Side-chain replacements in a nanobody modelled against a Halomonas LysR-type domain

A surface that mixes charged, polar and hydrophobic groups poses a chemical problem: a binder must cover the nonpolar parts while repaying the polar ones for the water they lose. The site studied here, on an HTH LysR-type domain-containing protein from Halomonas, was such a surface, built mostly from helices with short stretches of strand and loop. All structures and binding outcomes below came from computation, and none from experiment.

Target sequence: MSRIPFPPLNTLRAFEAAARLGSFASAAQELSLTPAAVSHRIKELEGRLDIALFVRLPRGVLLTESGRRYYGRLSNVFTQIEQATKELRQQGVDGPLTLSAPHSFIH

Starting nanobody (VHH) sequence: EVQLVESGGGLVQPGGSLRLSCAASGFTISSYSMAWFRQAPGKEREFVAESFEEDLTTYGASVVGRFTMSRDDSKNTVYLQMNSLRAEDTAVYYCAAGNKYRARRDFDYWGQGTLVTVSS

Folding the sequences together gives this model.
Amino acid sequence: MSRIPFPPLNTLRAFEAAARLGSFASAAQELSLTPAAVSHRIKELEGRLDIALFVRLPRGVLLTESGRRYYGRLSNVFTQIEQATKELRQQGVDGPLTLSAPHSFIH
Amino acid sequence: EVQLVESGGGLVQPGGSLRLSCAASGFTISSYSMAWFRQAPGKEREFVAESFEEDLTTYGASVVGRFTMSRDDSKNTVYLQMNSLRAEDTAVYYCAAGNKYRARRDFDYWGQGTLVTVSS
Repeated sequence: MSRIPFPPLNTLRAFEAAARLGSFASAAQELSLTPAAVSHRIKELEGRLDIALFVRLPRGVLLTESGRRYYGRLSNVFTQIEQATKELRQQGVDGPLTLSAPHSFIH
Repeated sequence: EVQLVESGGGLVQPGGSLRLSCAASGFTISSYSMAWFRQAPGKEREFVAESFEEDLTTYGASVVGRFTMSRDDSKNTVYLQMNSLRAEDTAVYYCAAGNKYRARRDFDYWGQGTLVTVSS
């Protein structure tokens, strides 16, 4: 059984971070991207969904009603990813010699 | 006047449970995003839970699966059921309220907090 298609994960990451942090600049900082790259990924997501998720204002952004509901669902998904990663790091020591392997972990 | 008043904190042993309440006055919680935060000694304030809709709540990674937030609009009150408590859950717990449509967890109203101590 194949998975049901969903938007590209990088667009979902950009949206979740921007919604949680309240700005494209803050999301860019967290994701190691430029604000323009965050904006582009969110526009791509909105285009694929054909749904506006933010209202852009002169002094910032607000979630649309659809954006708020979608963010709430995605926040739970990314929280579970974060929890799974934390559990792996807490259990990932098979012995002292494996501690050098997780240099790719990101907080 | 807008007030959020937390209650239900106390001393509990590891593995135990507590239920926190946050009673709101001066506004109707159904019009707001409601949240719980906590602050342990020497640490920054940490997100615990946020109620987006009556049927949608999100949690911080450190508490997911152990804590459950709920709201009772008829009593204008939100709750945090805390199960499987651990020493690292020791903190002052704060209730917060903010605009449902703001794109970040920037809450306008905060309670004074209730202390939870998890110790054997």

Residues were numbered sequentially along each chain, without an antibody numbering scheme. In the starting model, the binder's CDR2 lay along the target helix carrying R68, Y71, G72, S75 and N76, and framework residues A61 and V64 met that helix farther along. CDR3 reached target A19, G22, F54, V61, L63, E65 and R68. Every replacement was made in the binder, and each trial was compared with the best design up to that point, called the template.

The first trial, T58R in CDR2, was predicted to strengthen binding. Threonine had only rested against target S75, whereas arginine lay against both Y71 and S75 and hydrogen-bonded to them. Its length and hydrogen-bond donors probably suited these hydroxyl-bearing residues. Binder Y59 also gained a backbone hydrogen bond to target N76, while binder K100 lost one to R68. R58 entered the template.

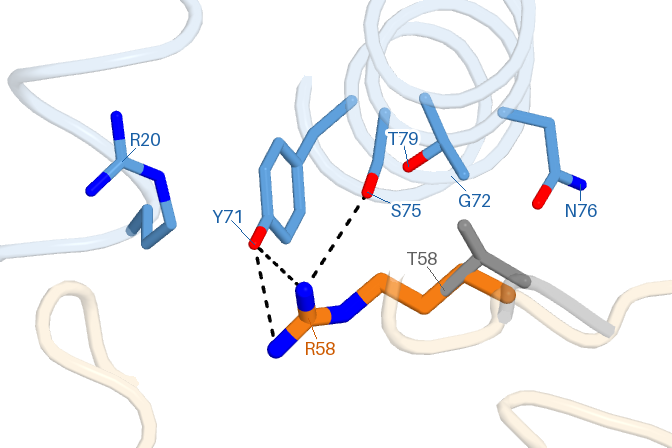
T58R near target Y71, S75 and N76, with the old side chain in gray, the new one in orange and target residues in blue. Only one of the repeated predictions is pictured each time, with dashes for its possible hydrogen bonds; a bond that most other predictions lack is treated as absent in the text.

With Y101R and A103I together in CDR3, predicted affinity fell. R101 kept the main-chain pairing with target L63 but lost the tyrosine's hydrogen bond to E65 and its packing against E65 and R68. I103 touched target A19, R20, L63 and Y71, where alanine had touched V61. The lost tyrosine contacts may have outweighed these additions, but the effects were not separated, and neither replacement was kept.

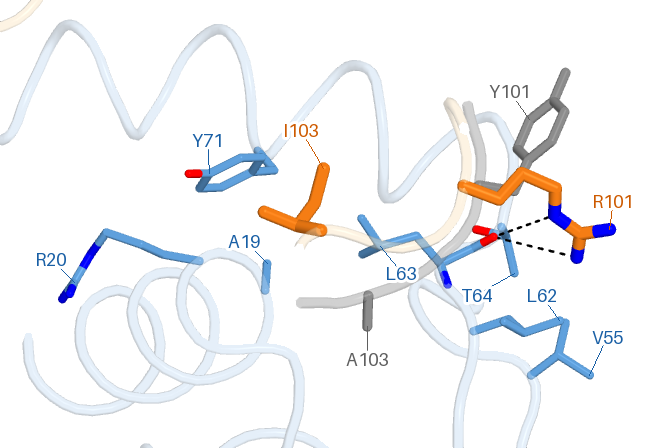
Y101R and A103I near target A19, R20, L63 and Y71.

E53Y in CDR2 was predicted to be harmful. The glutamate had formed salt bridges with target R68 and R69, although it sat close to the like-charged E65. Tyrosine lay against these residues and hydrogen-bonded to E65, while binder Y101 lost its own hold on E65. The new ring may therefore have competed with Y101, and E53 stayed.

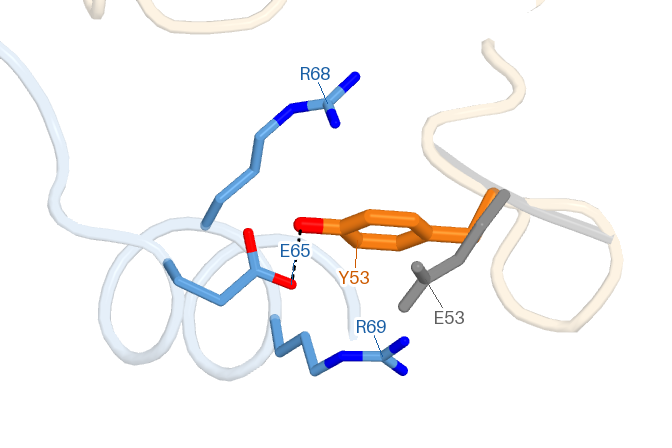
E53Y beside target E65, R68 and R69.

Combining E53V with R104Y was predicted to weaken binding greatly. The template had salt bridges from E53 and a main-chain hydrogen bond between binder R104 and target A19. The variant could not be placed reliably on the target, so no contact could be blamed, and the pair was discarded.

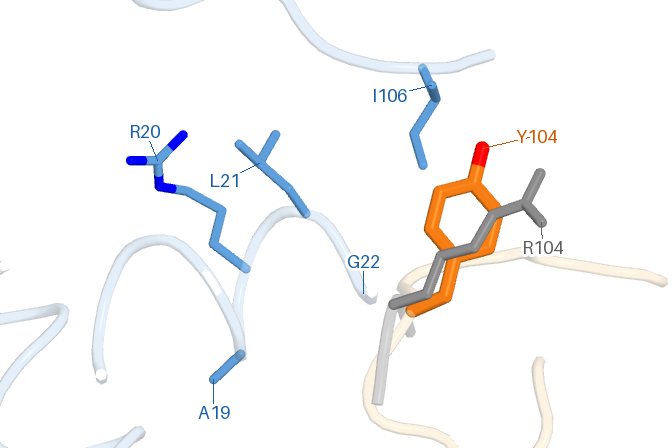
R104Y near target A19, R20, L21 and G22.

A103F left predicted affinity essentially unchanged. Phenylalanine extended the alanine's contact with target V61 to A18, G22, S23, F24 and F54, while the salt bridge from binder E53 to target R69 disappeared. This largely nonpolar patch accepted a ring, but broader contact brought no net benefit, and the template stood.

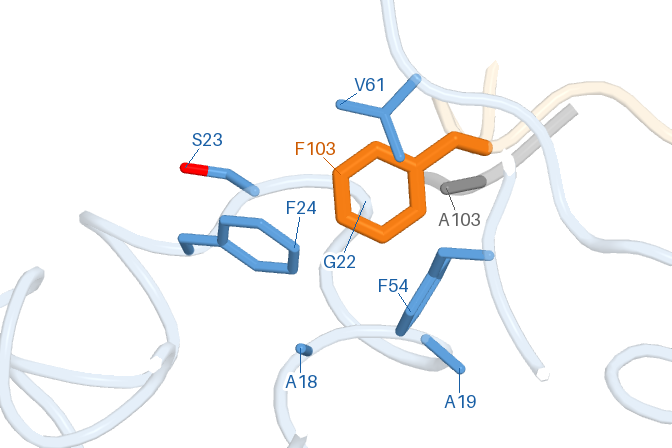
A103F among target A18, G22, F24, F54 and V61.

E53S was predicted to be harmless, though no improvement. Serine made no lasting contact with the target, giving up both the attraction to R68 and R69 and the repulsion from E65. These losses may have roughly cancelled, which suggested that the tyrosine's earlier penalty came from more than the missing salt bridges. The template kept E53.

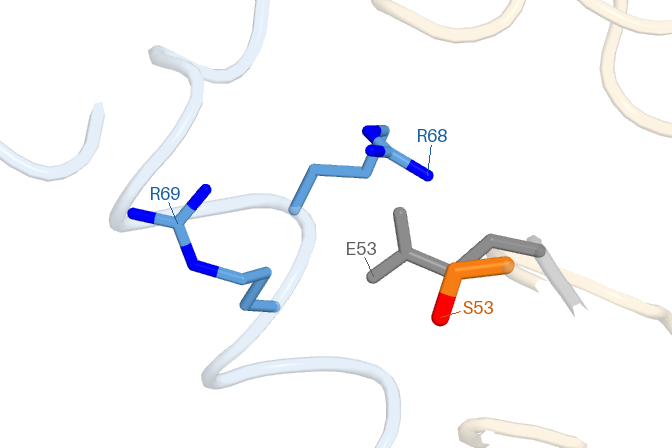
E53S near target R68 and R69.

Predicted affinity rose with A103P. Proline retained the contact with target V61 and added A19, G22, F54 and L62. Since the larger phenylalanine had given no gain, contact area alone was an unlikely explanation. The compact ring may have fitted more closely or usefully stiffened CDR3. P103 was carried forward.

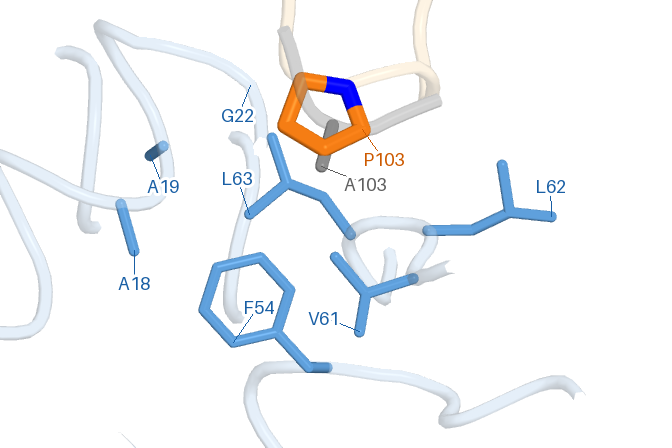
A103P among target A19, G22, F54, V61 and L62.

R105Q in CDR3 made no appreciable difference to predicted binding. In this template the arginine only grazed target R20 and L21, and glutamine found no stable partner. A salt bridge between binder D55 and target R69 was also lost. Position 105 appeared peripheral, and the replacement was not adopted in this trial.

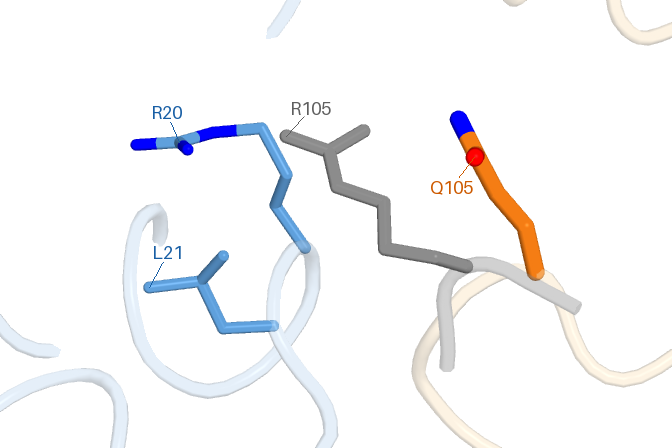
R105Q near target R20 and L21.

The pair E53I and P103E caused a steep fall in predicted affinity and was rejected. It removed the salt-bridging glutamate and put a charge where proline had met target F54, V61 and L62. Burying a carboxylate there would probably be costly, but the model gave no dependable binding arrangement, and neither replacement was tested alone.

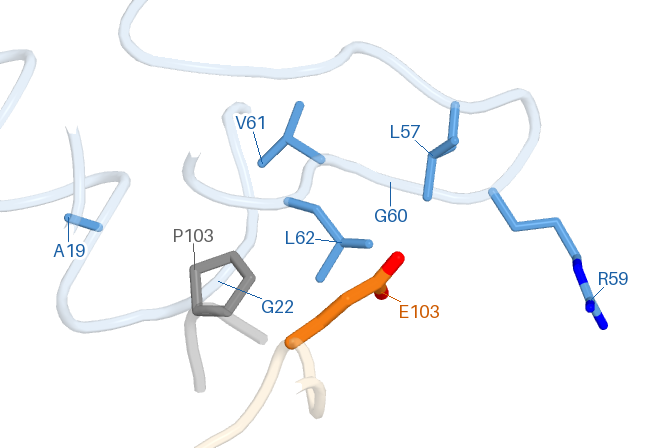
P103E near target A19, G22, V61 and L62.

F52E in CDR2 was predicted to be very harmful. Phenylalanine had covered target R68, Y71 and G72 and made a backbone hydrogen bond to R68. Glutamate formed a salt bridge with R68 but lost that hydrogen bond and the contacts with Y71 and G72. Glycine leaves a flat opening on a helix, which an aromatic ring probably covered much better than a carboxylate could. F52 was retained.

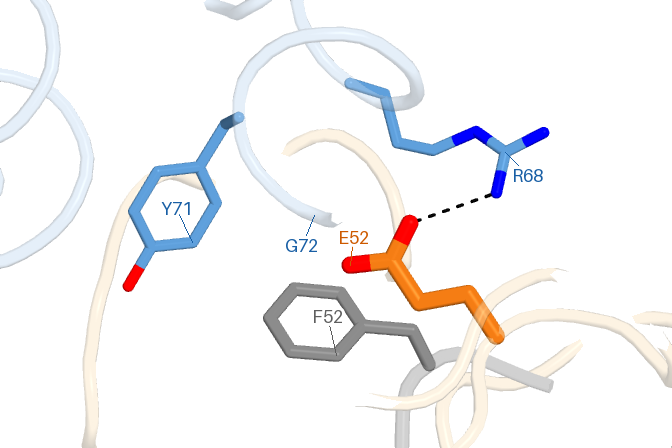
F52E beside target R68, Y71 and G72.

R58Y was predicted to weaken binding severely. Arginine had supplied packing and hydrogen bonds at target Y71 and S75, and with tyrosine the complex could no longer be modelled with confidence. A rigid ring may have been unable to follow the flexible arginine's path, although no new contacts were available to confirm this. R58 remained.

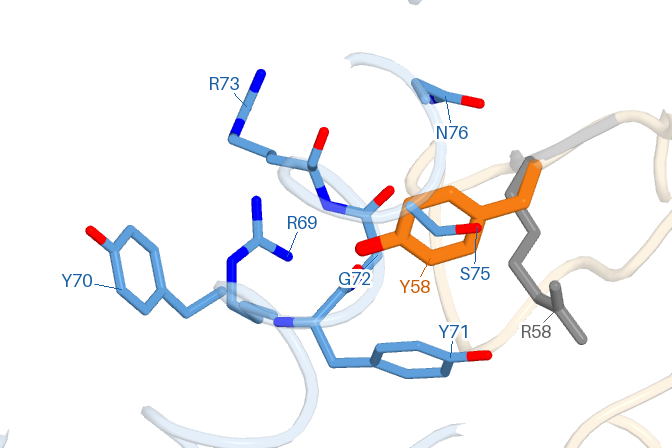
R58Y, with the variant laid onto the earlier design's pose, near target Y71, G72, S75 and N76.

Predicted affinity dropped with T57I in CDR2. Both residues made the same backbone hydrogen bond to target N76, and the only contact lost was a distant one, between binder P103 and target F54. The contacts did not readily explain the result. Threonine was kept.

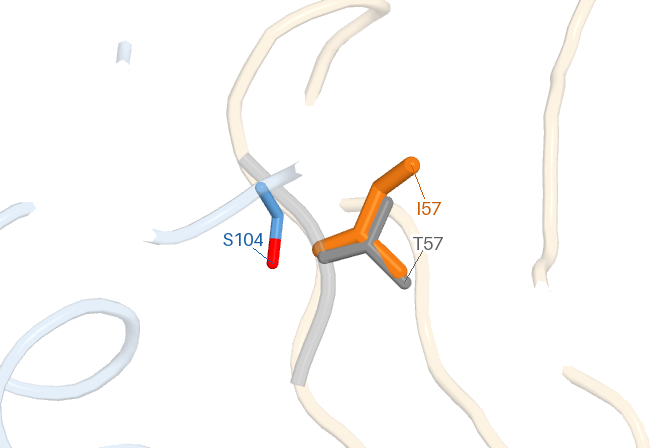
T57I with target S104.

Made together, Y59L and Y101S were predicted to be strongly harmful. L59 preserved the backbone hydrogen bonds to target N76 and T79. S101 still paired with target L63 and added a hydrogen bond to R68, but lost the tyrosine's packing and its bond to E65. Binder F52 and E53 also lost bonds to target R68 and R69, respectively. The contacts pointed toward position 101 without clearing position 59, and both tyrosines stayed.

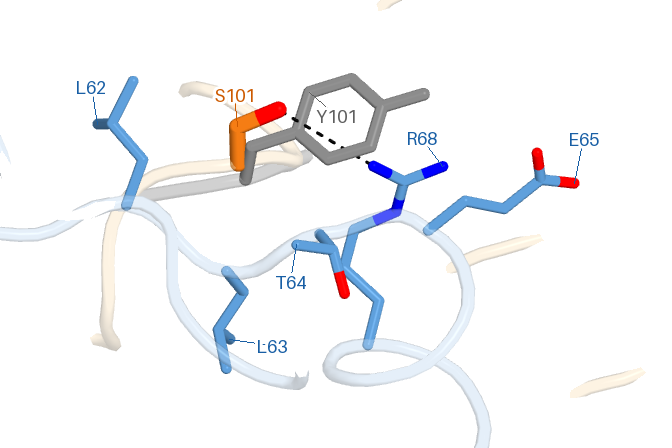
Y101S near target L63, E65 and R68.

F52W with Y101P lowered predicted affinity sharply and was set aside. Both original rings had touched target R68, and the variant had no trustworthy position on the target. Tryptophan may have been too large, and proline lacks the amide hydrogen often needed for main-chain pairing such as that with target L63. Either replacement could have been responsible.

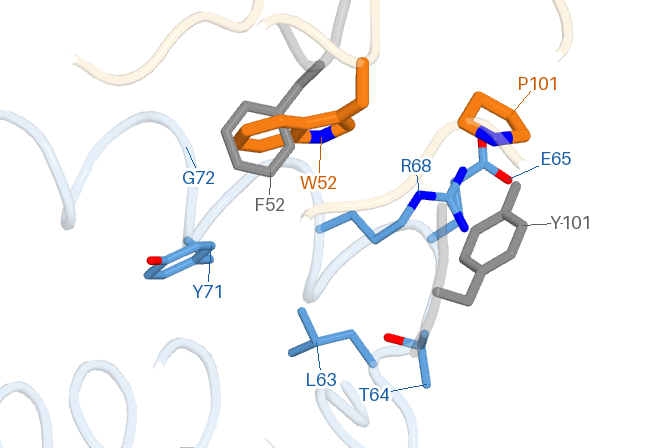
F52W and Y101P near target L63, E65, R68, Y71 and G72.

K100Q and R104G, made together in CDR3, were predicted to be helpful. Glutamine kept the lysine's contact with target R68 without placing a positive charge beside it. R104 had only brushed target A19, R20 and G22 in this template, whereas glycine formed a main-chain hydrogen bond with A19. Binder A61 also traded contact with target E82 for a backbone hydrogen bond to Q83. Reduced repulsion and a more accommodating backbone were both plausible causes, and the pair joined the template with the credit undivided.

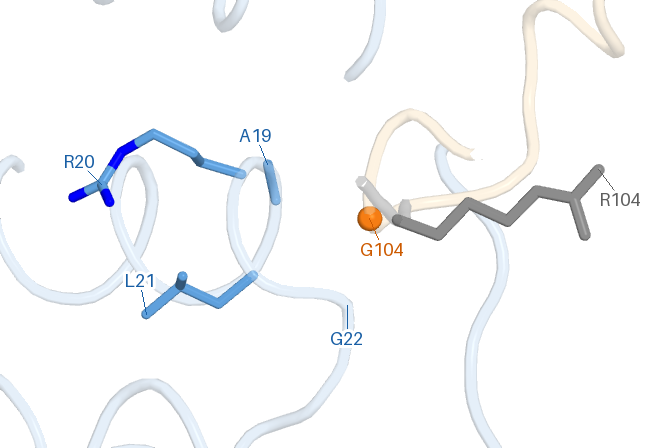
R104G near target A19, R20, L21 and G22.

A large fall in predicted affinity followed P103Y. Proline had nestled against target A19, G22, V61 and L62, but tyrosine touched only L63, and the binder shifted on the target. Because phenylalanine had been tolerated, size alone was an insufficient explanation. The added hydroxyl may have suited this nonpolar patch poorly, or the since-altered loop may have depended more on proline. P103 stayed.

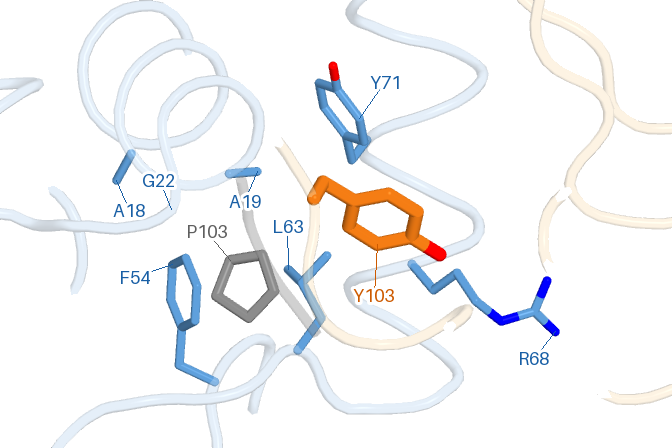
P103Y near target A19, G22, F54 and L63.

Y101Q alone was predicted to weaken binding greatly. Glutamine maintained the pairing with target L63 and touched L62, but gave up the packing against T64, E65 and R68 and the hydrogen bond to E65. Binder F52 again lost its backbone bond to target R68. Consistent with the earlier variants at this position, the tyrosine side chain seemed to supply something that main-chain pairing could not, and it was retained.

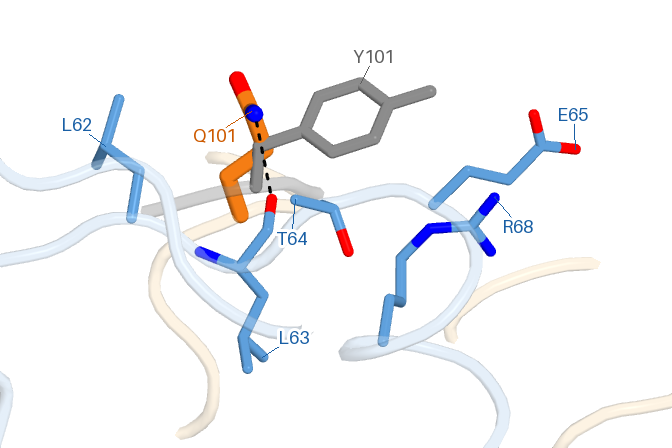
Y101Q near target L62, L63, T64, E65 and R68.

R105Q, tried again on the newer template, raised predicted affinity. Arginine had made only glancing contact with target A19, R20 and Y71, and glutamine just skimmed R20, while binder A61 lost its bond to target Q83. No new contact explained the gain. Removing a positive charge near target R20 may have mattered more once positions 100 and 104 had changed, since the same replacement had been neutral before. Q105 was added to the template.

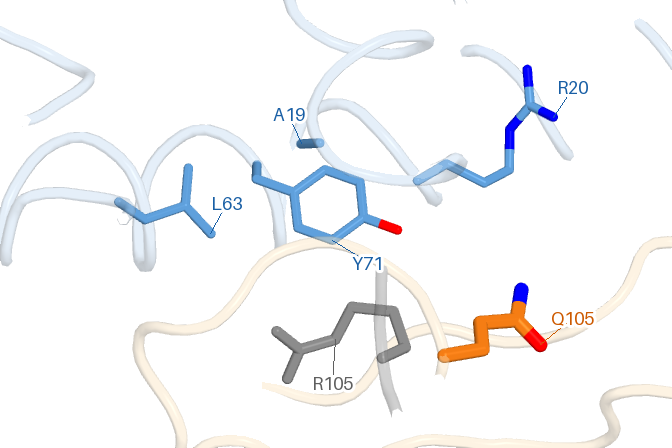
R105Q near target A19, R20, L63 and Y71.

D55N in CDR2 was predicted to be neutral. Aspartate had been in marginal contact with target R73, and asparagine had no persistent partner. The charge at this position apparently contributed little, and the template was left as it was.

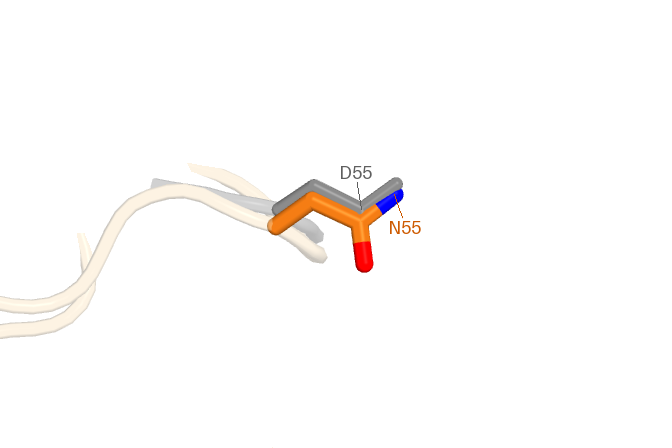
D55N, with no target residue close enough to be drawn.

The best design overall carried T58R, K100Q, A103P, R104G and R105Q. Its interface was modelled with confidence, and it was predicted to bind far better than the starting nanobody.

Final sequence: EVQLVESGGGLVQPGGSLRLSCAASGFTISSYSMAWFRQAPGKEREFVAESFEEDLTRYGASVVGRFTMSRDDSKNTVYLQMNSLRAEDTAVYYCAAGNQYRPGQDFDYWGQGTLVTVSS

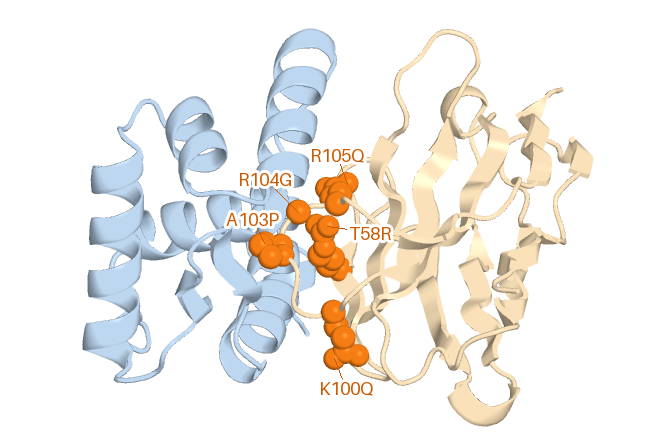
The whole final complex, with the target in pale blue, the binder in pale orange and side chains that differ from the start as orange spheres.

Against this target, the predictions favored an interface carried by binder positions 52, 58, 101 and 103. They preferred phenylalanine at 52 over target Y71 and G72, a long hydrogen-bond donor such as arginine at 58 toward Y71 and S75, tyrosine at 101 against E65 and R68, and compact, nonpolar proline at 103 beside V61 and L62. Backbone hydrogen bonds from binder T57 and Y59 to target N76 and T79, and from binder Y101 and G104 to target L63 and A19, supported this arrangement. Uncharged residues were favored at binder positions 100, 104 and 105, near target R68 and R20, although 100 and 104 were improved only as a pair and the gain at 105 depended on the template. The negative charges at binder positions 53 and 55 each appeared dispensable. The predictions argued against tyrosine at 53, 58 or 103, isoleucine at 57, and giving up the aromatic ring at 52 or 101, even in exchange for a new salt bridge or hydrogen bond.